# Editing a nanobody against an HPt domain protein

The target is an HPt domain-containing protein from unclassified Gammaproteobacteria, possibly one domain of a longer chain. The binding site is a largely helical surface that mixes hydrophobic and charged side chains.

Target sequence: MINLNYLKTIFGDDQKEINEFLNLFVNSAQKSVQEIEQATQNKNVRLLKFQLHKLKGSAGNSGFVKLADVCQQAEDHIEQQDWTLIARDCLEIKNYILRLENEVAKKSIACS

Starting nanobody: QVQLVESGGGLAKPGGSLRLSCVATGTIENILAMGWYRQAPGKDRELVAEIVAGFLINYADSVKGRFTISRDDAKNAVYLQMSDLKSEDTAVYYCNIEELPSLYNPRETDNYWGQGTRVTVSS

The predicted pose of the binder on its target:
Amino acid sequence: MINLNYLKTIFGDDQKEINEFLNLFVNSAQKSVQEIEQATQNKNVRLLKFQLHKLKGSAGNSGFVKLADVCQQAEDHIEQQDWTLIARDCLEIKNYILRLENEVAKKSIACS
Amino acid sequence: QVQLVESGGGLAKPGGSLRLSCVATGTIENILAMGWYRQAPGKDRELVAEIVAGFLINYADSVKGRFTISRDDAKNAVYLQMSDLKSEDTAVYYCNIEELPSLYNPRETDNYWGQGTRVTVSS
């Protein structure tokens, strides 16, 4: 799920800087999930669109194409106002970020 | 191999309270939804309350303000606090857990049902 070749186009072979970036991305994405869940619970369409668009952009810029795709799927479900489908999308996003957090932790241990 | 065990049913008087519990045995990795359904004699099974994706709570209109659903993630348990009970609440209550078994097939889910716990509300 981590595209190292893509990240090297940005950071070169500096594995420490890549790991720091990945940790910052995971932390920011976890906060975005909390905002997305809260906006979904409150049925706040404007905030939900903003948070999903923001996470989609940062995921795409970081090479996490699948995560960006799930964010787009959630934006599409907003047009249908199907809050159960949107909540399901939130779970997919959350699970992706949890898996990524685990992979980043493993790489940090291996590099240290 | 997942089994759901309901408890807490019984006899109550109108205006009384009961608390239903449902505990899952076995391993459930990705819970999409946890909830309670009920079936009164001669009627179809109906949704009472559910928690979707761990945060979105839905109630049937007939129980809003009287029933509260909650969960305990450490125990894979779901609860239904029933207050201000009415004779119309008399039914067999079933626990349901919907599992999302794969992130790659997010529309395919597995459903697990308990055996049911009877609630009777009468004077």
């Amino acid at each position: 799920m981590i595209n190292l070749n893509y990240l090297k186009t940005i950071f070169g072979d500096d594995q420490k800087e890549i790991n720091e970036f990945l940790n910052l991305f995971v932390n920011s994405a976890q906060k975005s999930v909390q905002e997305i869940e809260q906006a979904t619970q409150n049925k706040n369409v404007r905030l939900l669109k903003f948070q999903l668009h923001k996470l989609k952009g940062s995921a795409g810029n970081s090479g996490f194409v699948k995560l960006a795709d799930v964010c787009q799927q959630a934006e599409d479900h907003i047009e249908q106002q199907d809050w159960t489908l949107i909540a399901r999308d939130c779970l997919e996003i959350k699970n992706y970020i949890l898996r990524l957090e685990n992979e980043v932790a493993k790489k940090s241990i291996a590099c240290s | 191999q997942v089994q759901l065990v309901e408890s807490g049913g019984g006899l109550a008087k109108p205006g009384g309270s009961l608390r239903l519990s449902c505990v899952a045995t076995g391993t459930i990795e990705n819970i999409l939804a946890m909830g309670w359904y009920r079936q009164a004699p001669g009627k179809d099974r109906e949704l009472v309350a559910e928690i979707v994706a761990g945060f979105l709570i839905n109630y049937a209109d007939s129980v809003k303000g009287r029933f509260t659903i909650s969960r305990d993630d450490a125990k894979n348990a779901v609860y239904l606090q029933m207050s201000d009970l009415k004779s119309e609440d008399t039914a067999v209550y079933y626990c349901n857990i919907e599992e999302l078994p794969s992130l790659y097939n997010p529309r395919e889910t597995d459903n697990y049902w308990g055996q049911g716990t009877r609630v009777t509300v009468s004077s």

Both chains are numbered sequentially, without an antibody numbering scheme. The structures and binding changes all come from a model's predictions, and none is measured.

At the start, the binder's CDR1 meets target R88, L91 and N95, CDR2 covers the patch around target A87, and CDR3 reaches target R88, E92, N95 and R99. Each round edits the parent, the best design so far, and only a predicted improvement replaces it.

## Round 1: R107N + T109A

Binder R107 and T109, in CDR3, both graze target R88. The variant shows poorer predicted binding. The model cannot place it reliably, and such faint original contacts do not explain the loss.

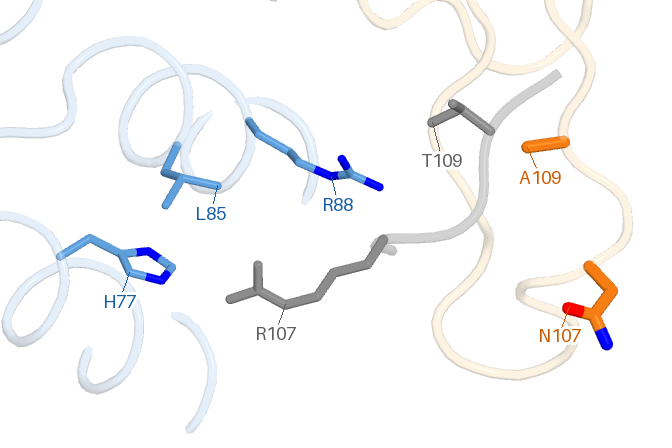
R107N + T109A laid onto the parent's pose near target H77, L85 and R88, with old side chains gray, new ones orange and target residues blue. Only one of the repeated predictions is pictured each time, with dashes for its possible hydrogen bonds; the text goes by what most predictions agree on, which may be fewer bonds.

## Round 2: N30D + N58H + R107K

In the binder, N30 (CDR1) hydrogen-bonds to target N95, while N58 (CDR2) brushes target T84 and R107 brushes target R88. With these edits, the binder is predicted to hold the target less firmly. Its position becomes uncertain. Aspartate lacks asparagine's side-chain hydrogen-bond donor, which may matter, but no edit is isolated.

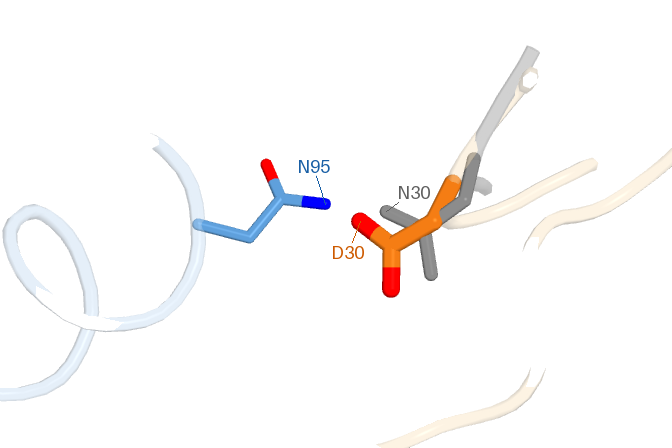
N30D beside target N95.

## Round 3: L32V + Y104L

Binder L32 (CDR1) rests against target R88 and L91, and Y104 (CDR3) skims target R99. The variant's computed binding outperforms the parent's, so both edits carry forward.

The new residues keep those contacts. Elsewhere, binder A53 gains target L91 and N58 hydrogen-bonds to target T84, while P106 loses its backbone hydrogen bond to target R88. The smaller side chains may together let CDR2 settle closer.

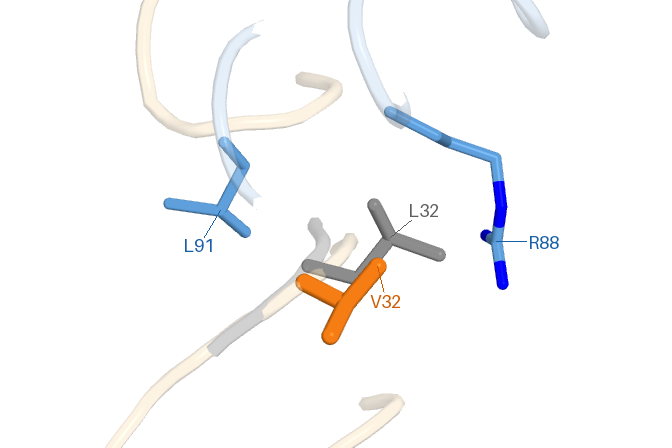
L32V beside target R88 and L91.

## Round 4: V32L + F55Y

Binder V32 contacts target R88 and L91, and F55 (CDR2) sits among target E37, T40, A87 and C90. The model says this pair greatly weakens the interface. No dependable pose emerges. Tyrosine's hydroxyl may fit poorly in that patch, though restoring leucine could also contribute.

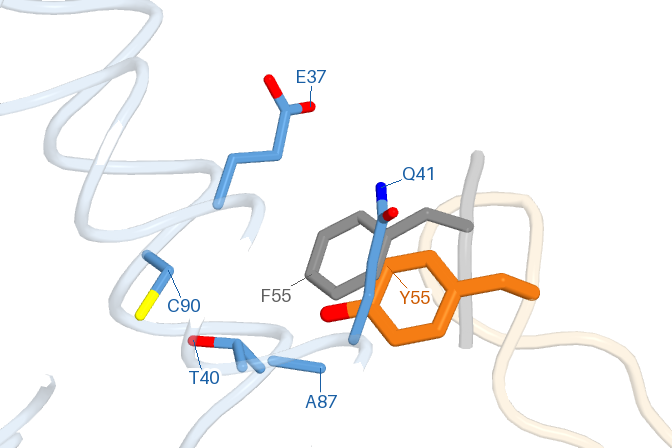
F55Y among target E37, T40, Q41, A87 and C90.

## Round 5: N58Y + T109L

Binder N58 hydrogen-bonds to target T84, and T109 just reaches target R88. Against the parent, the variant likely loses heavily on binding. Its placement is unresolved, but tyrosine is plausibly too long to reproduce asparagine's hydrogen bond.

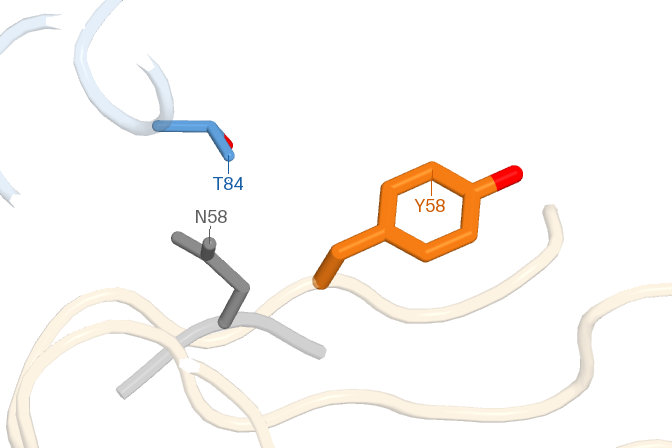
N58Y beside target T84.

## Round 6: E50R + L103Q

Binder E50 (CDR2) grazes target T84, and L103 (CDR3) lies against target N95 and R99. Taken together, the edits appear in the model to strongly disfavor binding. The complex has no trustworthy arrangement. One edit reverses a charge and the other makes a hydrophobic contact residue polar, so either could be responsible.

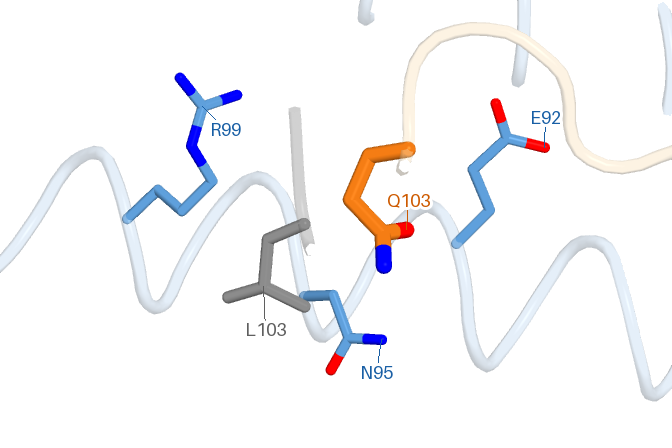
L103Q laid onto the parent's pose near target E92, N95 and R99.

## Round 7: F55M + L104A

Binder F55 contacts target E37, T40, A87 and C90, while L104 brushes target R99. The variant shows much poorer predicted binding. The model finds no convincing fit. Trading a rigid ring for a flexible chain while trimming leucine may loosen two loops at once.

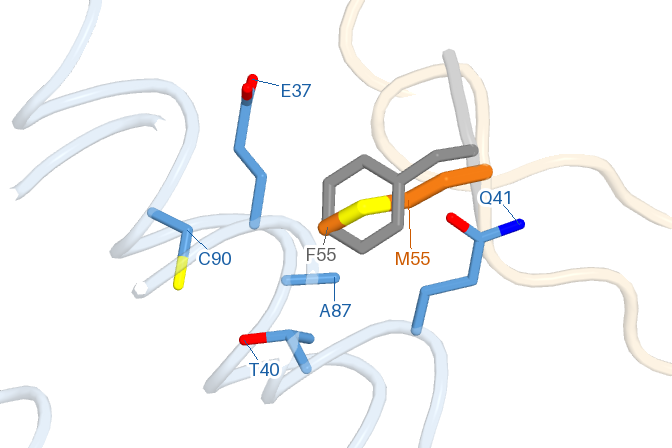
F55M among target E37, T40, Q41, A87 and C90.

## Round 8: M34V + P101K + L103F

Binder M34 (CDR1) and P101 (CDR3) make no lasting target contact, whereas L103 leans on target N95 and R99. With these edits, the binder is expected to hold the target more firmly, and all three are kept.

F103 has the same partners, V34 and K101 stay off the target, and binder A53 loses target L91. These contacts do not explain the gain, which might come from a change in loop shape.

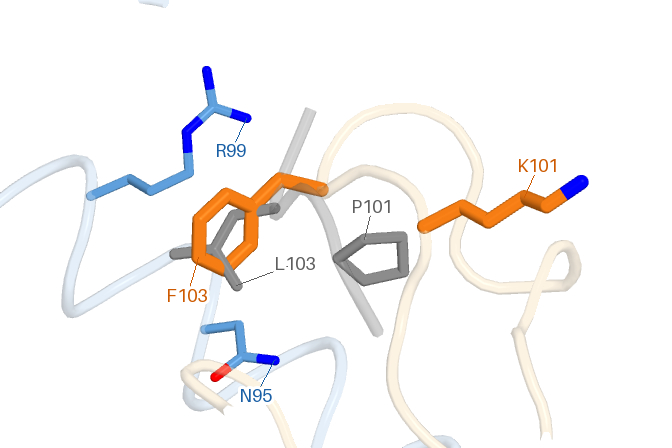
L103F and P101K, with target N95 and R99.

## Round 9: N30R + F55W + E98Y

Binder N30 now only skims target N95, F55 occupies its patch by target A87, and E98 (CDR3) forms a salt bridge with target R88. The variant's computed binding falls far below the parent's. Its pose is unreliable. Tyrosine cannot make the salt bridge and tryptophan may crowd the patch, but their effects cannot be separated.

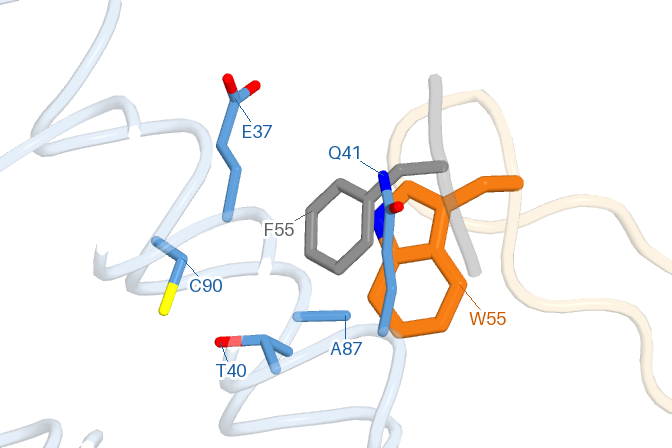
F55W among target E37, T40, Q41, A87 and C90.

## Round 10: S102D + P106T

In the binder's CDR3, S102 has no steady partner and P106 rests on target E92. The model says the pair strengthens the interface, making this the new parent.

D102 stays off the target. T106 nestles against target R88, L91 and E92, hydrogen-bonding to E92 and, through backbone atoms, to R88. Binder L104 also gains target Y96. Replacing proline may free the loop to lie closer, although D102 could share the credit.

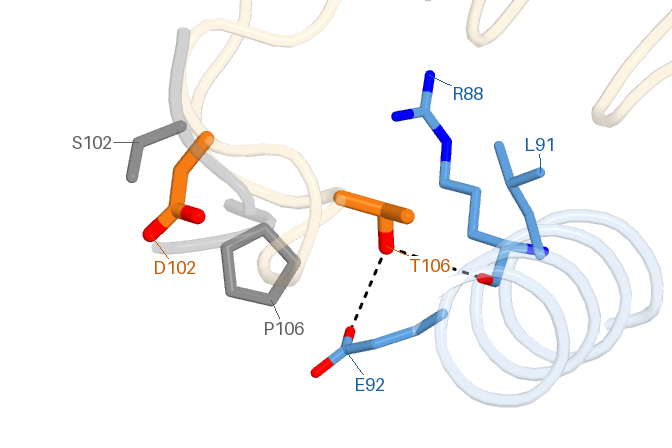
P106T and S102D, with target R88, L91 and E92.

## Round 11: L104W + R107Y

Binder L104 contacts target N95 and Y96, and R107 brushes target Q73 and H77. Against the parent, the variant likely loses on binding.

W104 reaches target M1, K66 and Y96. Y107 lies against target L85 and R88, hydrogen-bonding to D89 and the L85 backbone. However, binder F103 loses target L98 and its backbone bond to target N95, and T106 loses its bond to target E92. The large rings seem to gain contacts by displacing their neighbors.

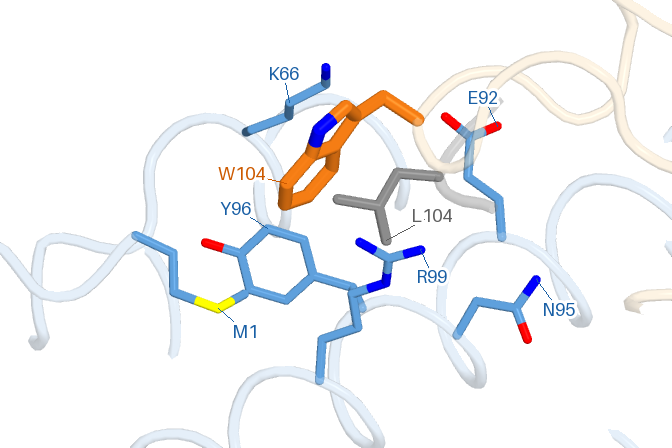
L104W with target M1, K66, E92, N95, Y96 and R99.

## Round 12: L56I + L100E

Binder L56 (CDR2) sits against target W83 and A87, and L100 (CDR3) grazes target N95. Together, the edits appear in the model to sharply disfavor binding.

E100 hydrogen-bonds to target N95 and forms a salt bridge with target R99, but the pose shifts. I56 only skims its neighbors, binder F55 exchanges target E37 and C90 for Q41, and F103 loses its backbone bond while gaining target E92 and Y96. The new contacts apparently cannot repay the disturbed CDR2 fit.

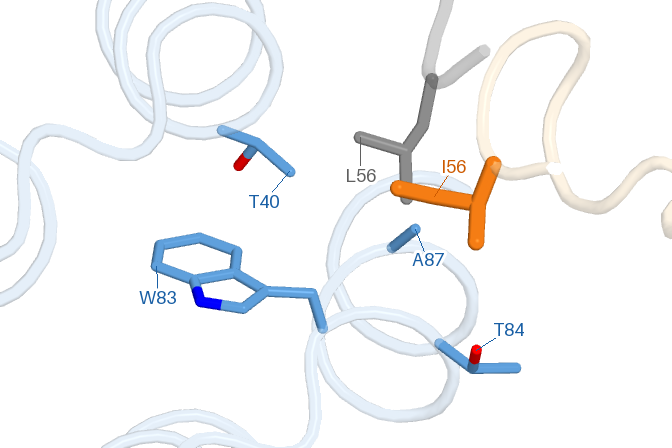
L56I with target T40, W83, T84 and A87.

## Round 13: F55Y + L100V

Binder F55 touches target E37, T40, A87 and C90, and L100 lightly meets target N95. The variant shows poorer predicted binding.

Y55 keeps target T40 and A87 but trades E37 and C90 for Q41. V100 makes no steady contact, and binder T106 no longer rests against target R88. The hydroxyl may push the ring out of place, consistent with round 4, though neither round tests it alone.

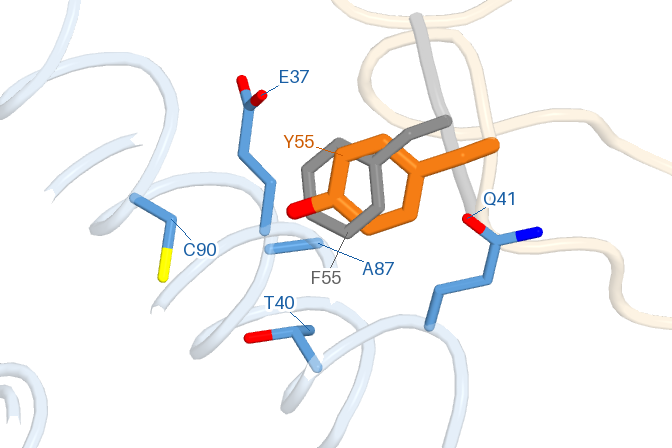
F55Y among target E37, T40, Q41, A87 and C90.

## Round 14: I31L + A53R

Binder I31 (CDR1) brushes target L91, and A53 (CDR2) now fits against both target A87 and L91. With these edits, the binder is predicted to hold the target far less firmly. The model cannot settle its position. A long, charged arginine probably suits this close hydrophobic contact poorly, especially near target R88.

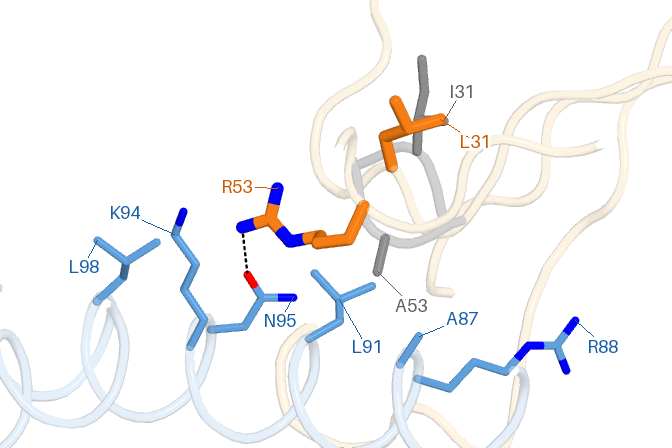
A53R and I31L, with target A87, R88, L91, K94, N95 and L98.

## Round 15: F103L + R107K

Binder F103 contacts target N95, L98 and R99, with a backbone hydrogen bond to N95, while R107 skims target Q73 and H77. The variant's computed binding roughly parallels the parent's, so the parent stays.

L103 keeps only target N95, including the hydrogen bond, K107 grazes target Q73, and binder T106 loses target L91. The ring's extra reach seems dispensable here, which cautions against crediting it for round 8.

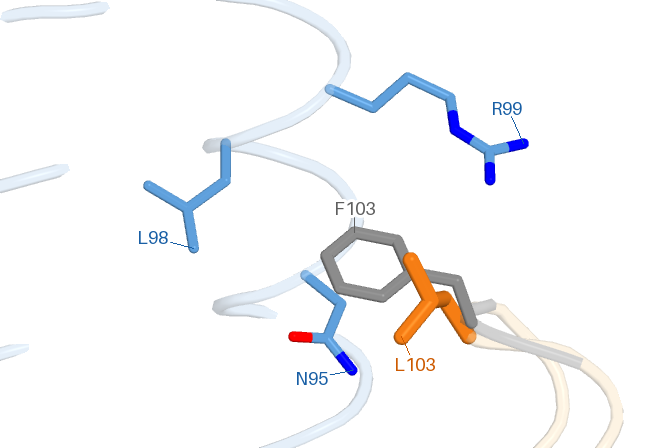
F103L beside target N95, L98 and R99.

## Round 16: F55V + R107K

Binder F55 spans target E37, T40, A87 and C90, and R107 brushes target Q73 and H77. The model says these edits leave the interface about as strong, and they are not kept.

V55 retains target E37 and T40, and K107 just reaches target Q73. An aromatic ring thus seems optional, perhaps because compact valine covers part of the patch without crowding it.

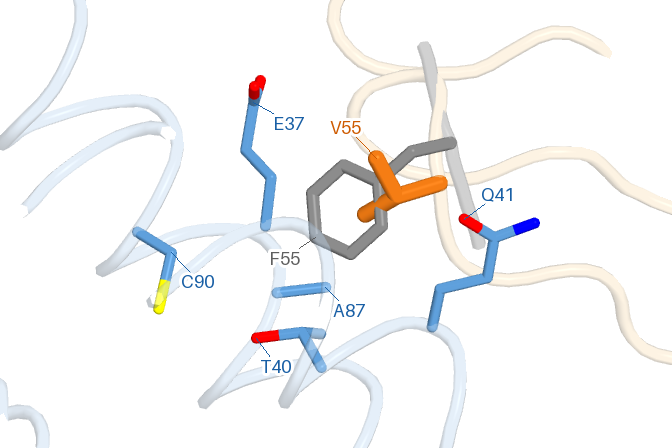
F55V among target E37, T40, Q41, A87 and C90.

## Round 17: V32L + T106V

Binder V32 contacts target R88 and L91, and T106 meets both of these and target E92, with hydrogen bonds to R88 and E92. Against the parent, the variant likely ties on binding, so the parent remains.

Both new residues keep the same neighbors, but V106 makes none of the hydrogen bonds. Valine resembles threonine in shape, suggesting that fit matters more here than polarity.

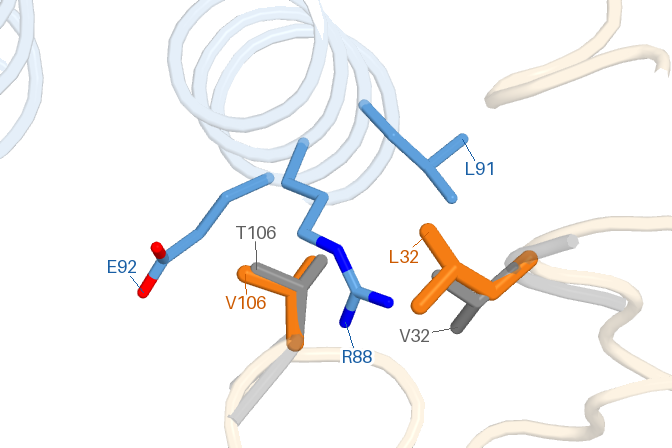
T106V and V32L, with target R88, L91 and E92.

## Round 18: V52P + A53L + F103S

Binder V52 (CDR2) rests on target T84, A53 on target A87 and L91, and F103 on target N95, L98 and R99. Taken together, the edits appear in the model to strongly disfavor binding. No credible pose results. Proline may distort CDR2, leucine may overfill alanine's space, and serine gives up hydrophobic surface.

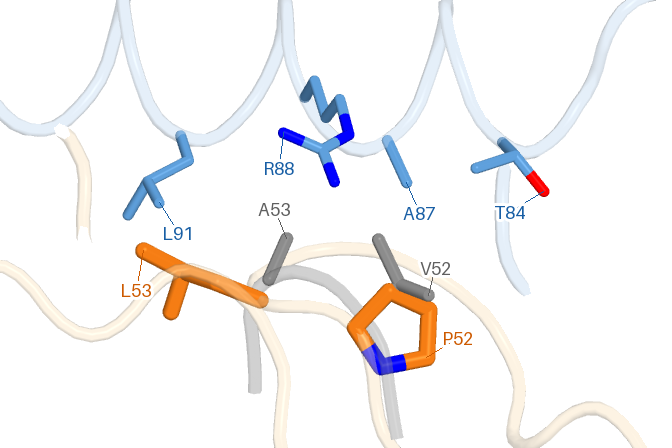
A53L and V52P laid onto the parent's pose near target T84, A87, R88 and L91.

## The resulting design

The best design comes from round 10 and carries L32V + M34V + P101K + S102D + L103F + Y104L + P106T. Its predicted binding is far better than the starting nanobody's, and the modelled interface is moderately confident.

Final sequence: QVQLVESGGGLAKPGGSLRLSCVATGTIENIVAVGWYRQAPGKDRELVAEIVAGFLINYADSVKGRFTISRDDAKNAVYLQMSDLKSEDTAVYYCNIEELKDFLNTRETDNYWGQGTRVTVSS

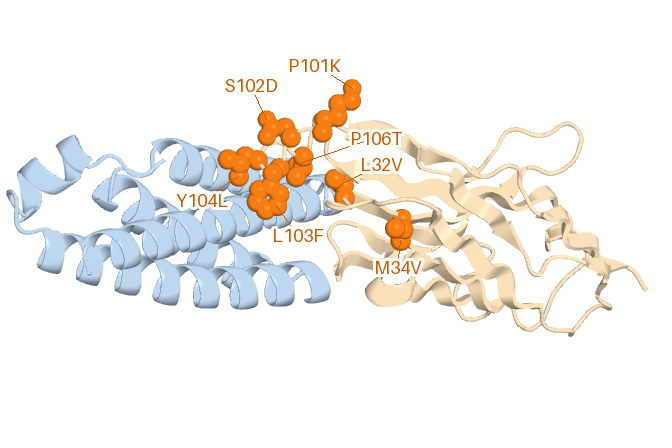
The whole final complex, with the target pale blue, the binder pale orange and side chains that differ from the start as orange spheres.

## What this target wants from a binder

Because edits always came in groups, these preferences are inferences. In CDR2, the predictions favor a close hydrophobic fit around target A87: valine at binder position 52, a small alanine at 53, phenylalanine or valine at 55, and leucine at 56. Binder N58 adds a hydrogen bond to target T84.

Around target R88, L91 and E92, they favor valine or leucine at binder position 32, glutamate at 98 for the salt bridge, and a compact, branched threonine or valine at 106. Near target N95 and Y96, they favor phenylalanine or leucine at binder position 103, with its backbone hydrogen bond intact, and leucine at 104.

They argue against bulk at binder position 53, tyrosine, tryptophan or methionine at 55, polar side chains at 103, and large rings at 104 and 107 together. New contacts that displace the existing CDR2 or CDR3 fit are also best avoided.